# Nanobody substitutions against a plasmid stabilization system protein

The target is a plasmid stabilization system protein from Aquificae, or possibly one domain of it.

Target sequence: MYKLLISEVAEKDLEKFSVDERIFIAEKLKYLAENFEVLKRTKKVKKLQGYDNYYRFIISRKIRAIFETEDNKLIILILRVGKRKDIYKDLDL

Starting nanobody, numbered sequentially along the chain: QLQLVESGGGLVQAGGSMRLSCAASRNILFDDVGWHRQAPGKQRELVAKINILGTDYADSVKGRFTISRDNTKNTVYLQMNSLKVEDTAVYYCAAQGSSSPTYYWGQGTQVTVSS

Backbone model:
Amino acid sequence: MYKLLISEVAEKDLEKFSVDERIFIAEKLKYLAENFEVLKRTKKVKKLQGYDNYYRFIISRKIRAIFETEDNKLIILILRVGKRKDIYKDLDL
Amino acid sequence: QLQLVESGGGLVQAGGSMRLSCAASRNILFDDVGWHRQAPGKQRELVAKINILGTDYADSVKGRFTISRDNTKNTVYLQMNSLKVEDTAVYYCAAQGSSSPTYYWGQGTQVTVSS
Repeated sequence: MYKLLISEVAEKDLEKFSVDERIFIAEKLKYLAENFEVLKRTKKVKKLQGYDNYYRFIISRKIRAIFETEDNKLIILILRVGKRKDIYKDLDL
Repeated sequence: QLQLVESGGGLVQAGGSMRLSCAASRNILFDDVGWHRQAPGKQRELVAKINILGTDYADSVKGRFTISRDNTKNTVYLQMNSLKVEDTAVYYCAAQGSSSPTYYWGQGTQVTVSS
């Protein structure tokens, strides 16, 4: 099982969501950490071209997460959480 | 800035139960949150912790204590059952962002278990 870390930028992103939305997002991120190896073979997880070990995870129709992995340490670091249309705008961390 | 306020401590007879509460000034759903305790003359020790992946407990309290949270109230609880005199301590709530070195501590609440 991967360890799940949330970046400071992603913490700020999460403040833009309602309490109910944050609870939902937390459950989906837990699901990602528990099932990453299976999910990376599905459309829910897509590797981002042009980045080393960056991925996009589909949380819902409108909500995405961007994450980085350190596979040899089994770490998932959530870099951004946001709406589908906005998630790539300021990807430089 | 995160402020943590513990409540629920007091005097209880051995074999009894007590529930501690830790109220946070902001949402702590994504933080690592834990209860620590310090008995007189001893080092502060981790008792229980909770994050979005699960819970963990010190061996001395497994099966007797339960950490939980109410995600709608920014509150973490410690249910303490089958209390023993050696559980007597000041209990502190602590929280840390999962990728942050900074710990935030509450002021502590005294738990006293009499025989």

All structures and effects on binding described here come from computational prediction, not from laboratory measurement.

## Candidate 1: D31P

D31P, in the binder's CDR1, is predicted to be strongly deleterious relative to the starting design, which serves as the reference. D31 lies near target E11, an unfavorable pairing of negative charges. Proline removes the charge, but the nanobody can no longer be placed reliably on the target. Its ring restricts the backbone and may distort the loop.

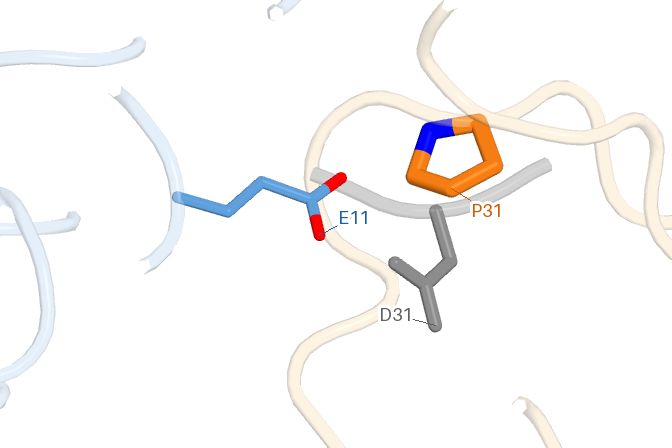
D31P beside target E11, with the old side chain in gray, the new one in orange and the target in blue. The close-ups each come from a single predicted structure, whose polar contacts are dashed; the text follows the consensus of the predictions, so the two can differ.

## Candidate 2: F30V

F30V, also in CDR1, gives a large predicted loss against the starting design. The phenylalanine rests against target I6, L14 and A26, a hydrophobic patch formed by strand and helix residues. With valine, no dependable arrangement of the complex emerges. Valine is also nonpolar, but is probably too short to replace the ring.

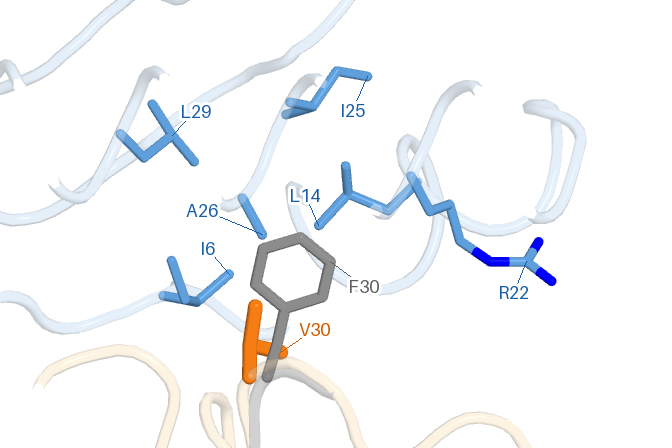
F30V laid onto the reference pose, among target I6, L14, R22, I25, A26 and L29.

## Candidate 3: D31M

With D31M in CDR1, the modelled interface improves greatly. The like-charge pairing with target E11 disappears, and although methionine makes no lasting contact of its own, neighboring binder F30 now also reaches target R22 and I25. A plausible reading is that methionine relieves the repulsion without the backbone constraint of proline, letting F30 settle more fully. This candidate becomes the reference.

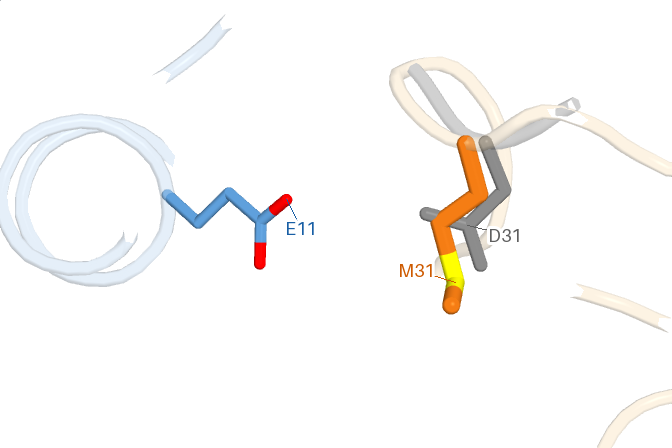
D31M shown with target E11.

## Candidate 4: D32F

Adding D32F in CDR1 is predicted to be very harmful. Neither side chain at this position touches the target consistently. Elsewhere, binder L53 gains contact with target K3, while binder F30 loses target I25. The bulky ring may shift the loop, though the contacts do not establish a cause. The reference still carries D31M alone.

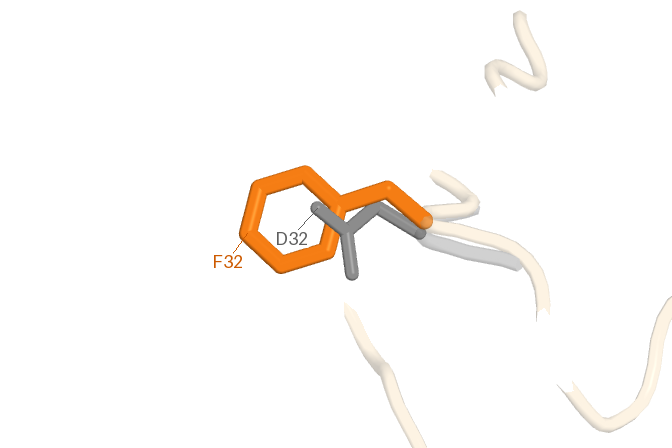
D32F, with no target residue close enough to be drawn.

## Candidate 5: S98G

The predicted effect of S98G, in CDR3, is strongly negative. Serine lies against target L5 and hydrogen-bonds to the backbone of target I6. Glycine bonds to I6 through its own backbone but loses the L5 contact, and binder S99 also switches to a backbone-to-backbone bond with I6.

A new salt bridge from binder R26 to target E15 does not compensate, nor does contact between binder L53 and target K3. Lost packing and greater loop flexibility are both possible costs. S98 is retained.

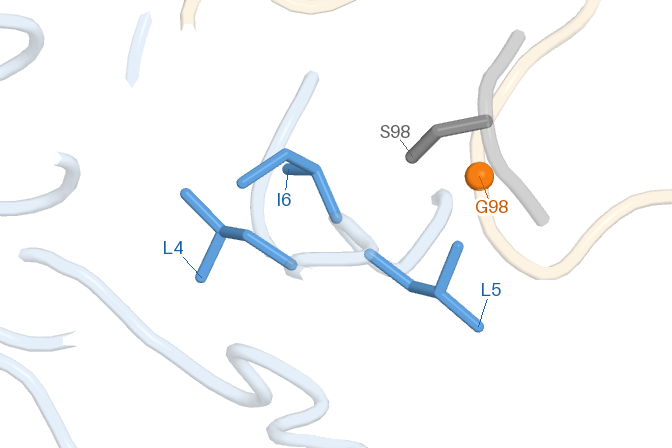
S98G alongside target L4, L5 and I6.

## Candidate 6: S99T

S99T, in CDR3, is predicted to be beneficial. Threonine preserves serine's hydrogen bond to the backbone of target I6 and adds contact with target L5, while binder L53 picks up target K3. The extra methyl group probably suits the leucine surface, and the hydroxyl remains available. The reference is now D31M+S99T.

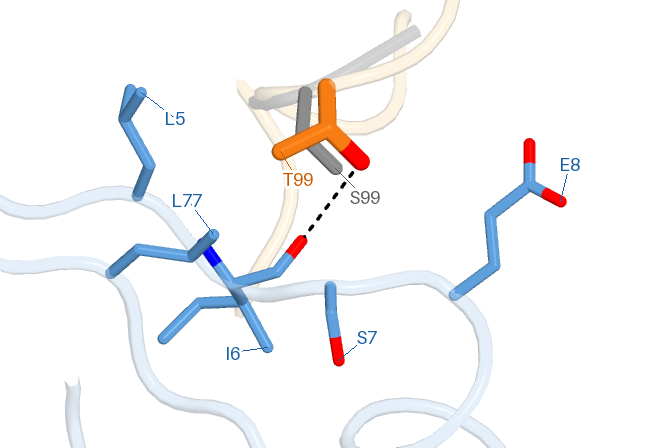
S99T with target L5, I6, S7, E8 and L77.

## Candidate 7: D32F+N51D+Q96R

D32F+N51D+Q96R, altering CDR1, CDR2 and CDR3 respectively, yields a predicted gain. None of the original residues has a persistent target contact. Afterward, F32 only grazes target L4 and L5, D51 and R96 still have no stable partner on the target, and binder T99 loses its hydrogen bond to target I6.

These contacts do not explain the gain. D32F alone is strongly unfavorable in candidate 4, so its effect may depend on context, but no single substitution can be credited. All three join D31M and S99T in the new reference.

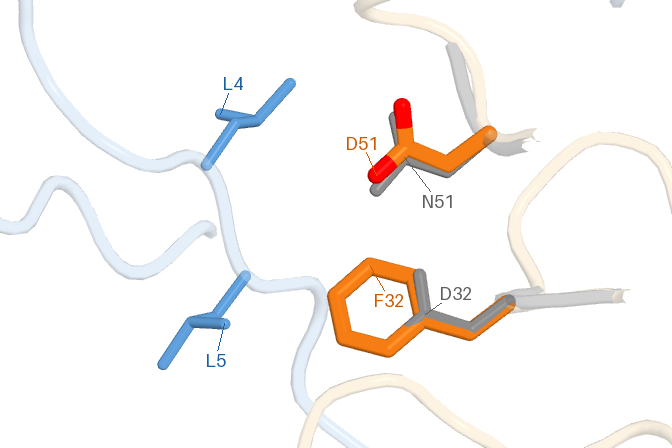
D32F and N51D with target L4 and L5.

## Candidate 8: N27Y+I52V+S98R

Under N27Y+I52V+S98R, the modelled interface deteriorates sharply. In the reference, N27 in CDR1 meets target R22, I52 in CDR2 meets target L4 and A26, and S98 in CDR3 engages target L5 and I6. The variant has no trustworthy placement, so its contacts cannot be read. Added bulk at 27 or 98, or reduced packing at 52, could each contribute. None of the substitutions is kept.

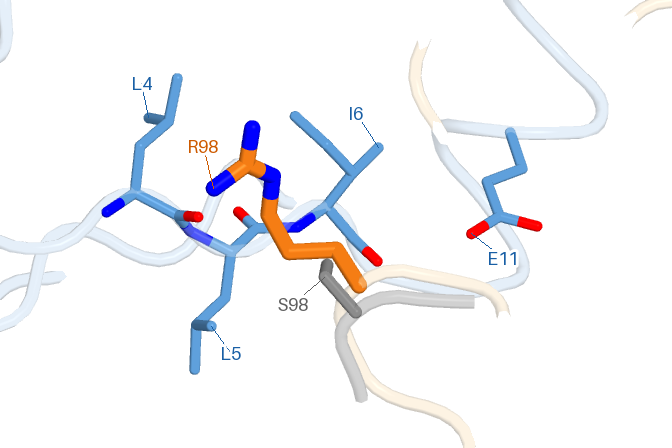
S98R laid onto the reference pose, near target L4, L5, I6 and E11.

## Candidate 9: L29G+G97S+S100L

A large predicted loss follows L29G+G97S+S100L. Binder L29, in CDR1, covers R22, I23 and A26 on a target helix, and glycine gives up that coverage. In CDR3, S97 turns a glancing contact with target E11 into a hydrogen bond, and L100 reaches target E8, where serine had no regular contact. Losing the CDR1 leucine may outweigh these additions, although the combination does not isolate it. The reference stands.

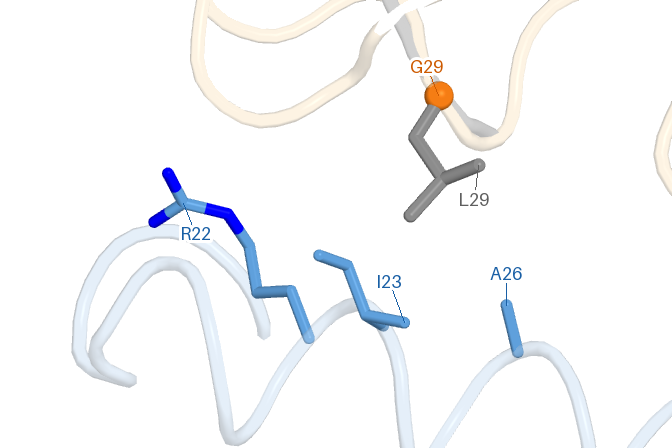
L29G opposite target R22, I23 and A26.

## Candidate 10: S98R

On its own, S98R in CDR3 is predicted to be highly deleterious. Serine fits against target L5 and bonds to the I6 backbone, whereas the arginine variant cannot be positioned with confidence. A long, charged side chain probably fits poorly so close to the target strand. This substitution would suffice to account for the loss in candidate 8, though that does not clear its companions there. The reference keeps serine.

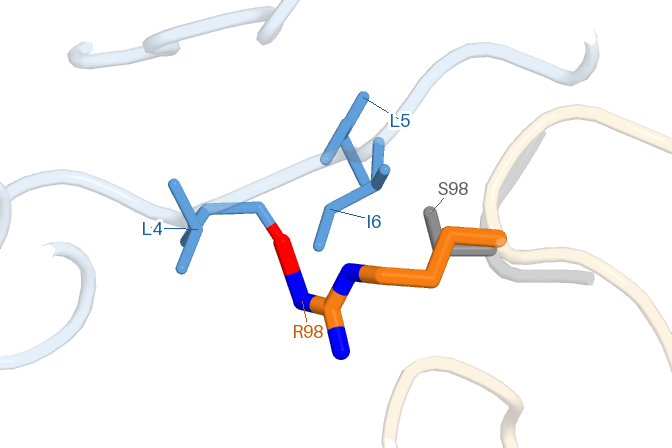
S98R next to target L4, L5 and I6.

## Candidate 11: S98D

S98D, at the same CDR3 position, has a strongly negative predicted effect and is not adopted. Aspartate retains both the contact with target L5 and the hydrogen bond to the I6 backbone, so the contacts alone offer no explanation. One possibility is that shielding a carboxylate from water costs much more than shielding a neutral hydroxyl.

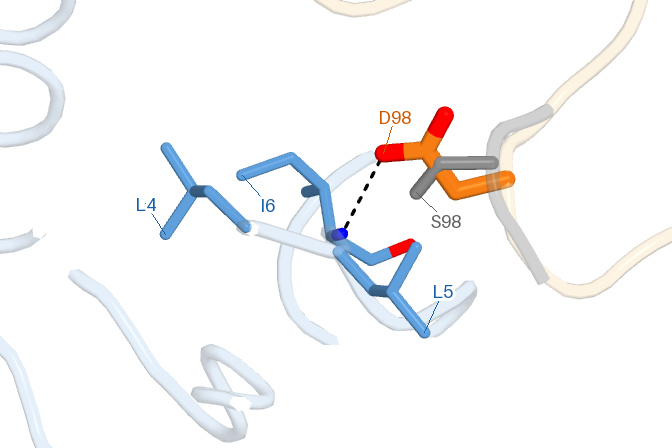
S98D facing target L4, L5 and I6.

## Candidate 12: L29K

The CDR1 substitution L29K is predicted to be very harmful. Lysine still lies across target R22, I23 and A26, but binder F30 loses touch with target I25. Reaching the same residues need not mean suiting them: lysine brings a positive charge near an arginine and onto a largely nonpolar surface, which is probably unfavorable. Leucine stays in the reference.

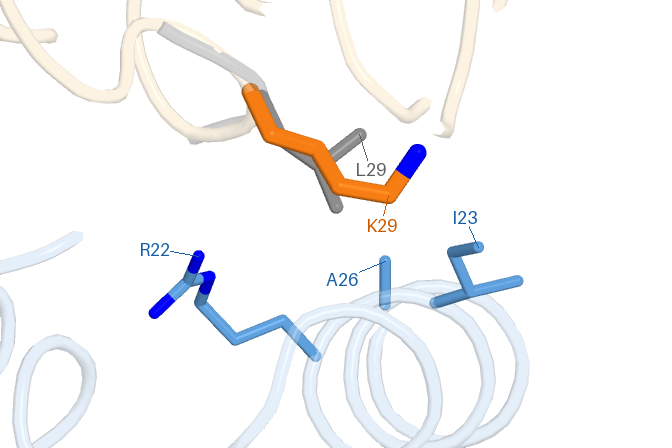
L29K with target R22, I23 and A26.

## Candidate 13: F30A

F30A, in CDR1, makes the modelled interface deteriorate severely. The reference phenylalanine spans target I6, L14, R22, I25 and A26, of which alanine reaches only I6. Binder L29 also loses target I23, and new contacts from binder I52 to target I6 and K30 do not make up the difference. Removing the ring likely leaves the hydrophobic patch underfilled. The reference is unchanged.

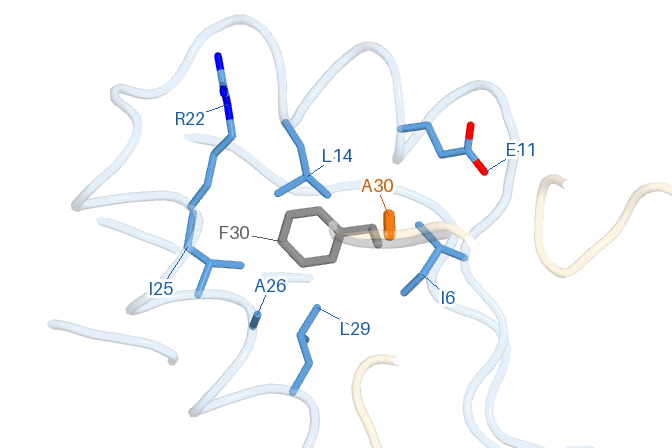
F30A among target I6, E11, L14, R22, I25, A26 and L29.

## Candidate 14: F30Y+L53I+S100T

F30Y+L53I+S100T is predicted to be deleterious. In CDR1, tyrosine keeps most of the phenylalanine's contacts and hydrogen-bonds to the backbone of target R22 and A26, but loses target I25. In CDR2, isoleucine preserves leucine's contacts with target M1, L4 and K30 and adds a hydrogen bond from its backbone to K30. In CDR3, T100 newly touches target E8, while binder I52 gains target I6 and K30.

The added contacts thus bring no net benefit. Placing a hydroxyl in a hydrophobic site may be costly, but the substitutions cannot be separated here. None is carried forward.

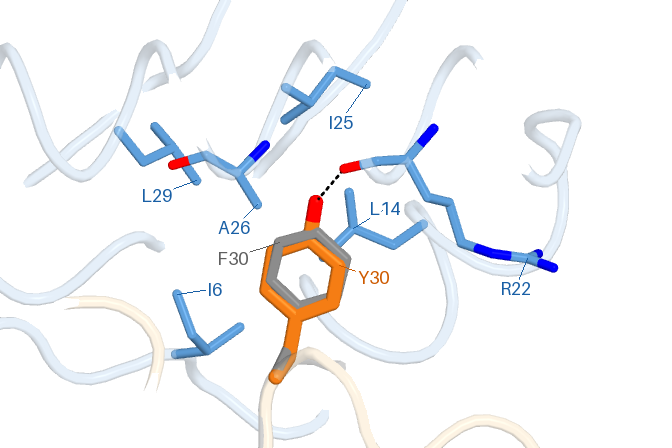
F30Y surrounded by target I6, L14, R22, I25, A26 and L29.

## Candidate 15: M31W+F32D+T99S

M31W+F32D+T99S, which enlarges position 31 and restores the starting residues at 32 and 99, produces a predicted loss. In CDR1, tryptophan just brushes target E11, where methionine makes no lasting contact, and D32 gives up the ring's faint contact with target L4 and L5. In CDR3, S99 regains the hydrogen bond to target I6 but loses L5.

Binder R26 forms a salt bridge with target E15, and binder F30 loses target I25. Poorer nonpolar packing is a possible cause, consistent with candidate 6, but no one substitution is isolated. The reference is retained.

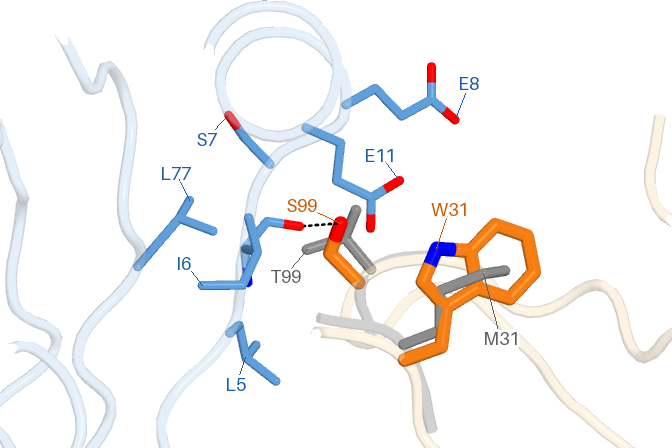
T99S and M31W with target L5, I6, S7, E8, E11 and L77.

## Candidate 16: S98W

For S98W in CDR3, the predicted effect is strongly negative. Serine's close fit to target L5 and I6 gives way to a complex with no well-defined arrangement. As with arginine, the side chain is probably too large for this spot beside the strand, and it is not kept.

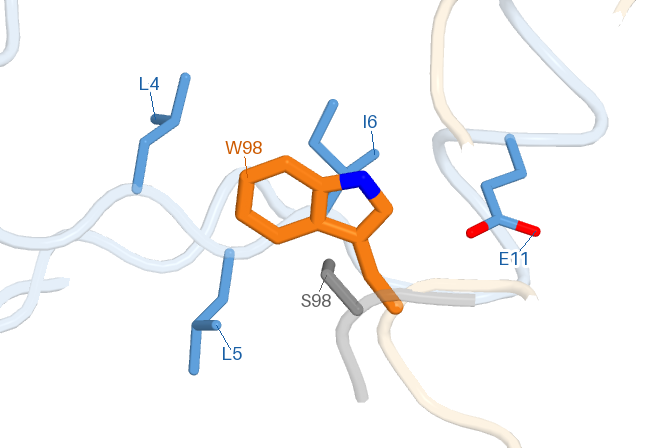
S98W near target L4, L5, I6 and E11.

## Candidate 17: F30V

F30V, now made in the CDR1 of the current reference, again brings a large predicted loss. This time the complex can be modelled: valine holds on to target I6 and L14 and touches E11, but loses R22, I25 and A26. Like alanine, it appears too small to bridge from the target strand to that helix. Phenylalanine is retained.

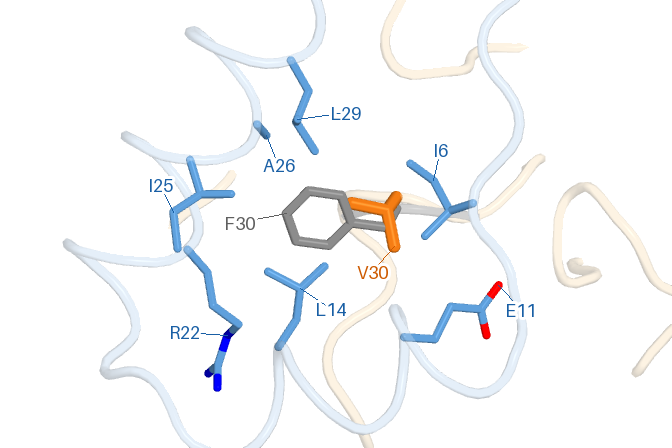
F30V with target I6, E11, L14, R22, I25, A26 and L29.

## What the target wants from a binder

The best design is candidate 7, carrying D31M+D32F+N51D+Q96R+S99T. It shows a large predicted gain over the start, and its interface is modelled with confidence.

Final sequence: QLQLVESGGGLVQAGGSMRLSCAASRNILFMFVGWHRQAPGKQRELVAKIDILGTDYADSVKGRFTISRDNTKNTVYLQMNSLKVEDTAVYYCAARGSTSPTYYWGQGTQVTVSS

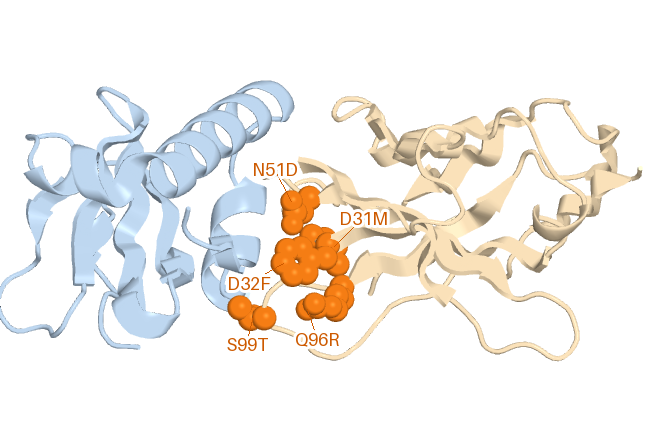
The final complex, with the target in pale blue, the binder in pale orange and the side chains that differ from the start as orange spheres.

The predictions favor a hydrophobic center in CDR1, with phenylalanine at binder position 30 spanning target I6, L14, R22, I25 and A26, and leucine at 29 covering target R22, I23 and A26. Around them, binder I52 and L53 cover target L4 and nearby residues, N27 meets target R22, and framework N71 meets target I23, although none of these is tested alone.

Along the target strand at L5 and I6, the predictions favor small, neutral, hydroxyl-bearing side chains: serine at binder position 98 and threonine at 99. Near target E11, they prefer flexible, uncharged methionine at 31. Binder F32, D51 and R96 are supported only as a set.

The changes to avoid, on these predictions, are shrinking F30, placing lysine at 29, using aspartate or proline at 31, and replacing S98 with glycine or a charged or bulky residue. Extra hydrogen bonds or salt bridges do not rescue the candidates that give up nonpolar contact at the center.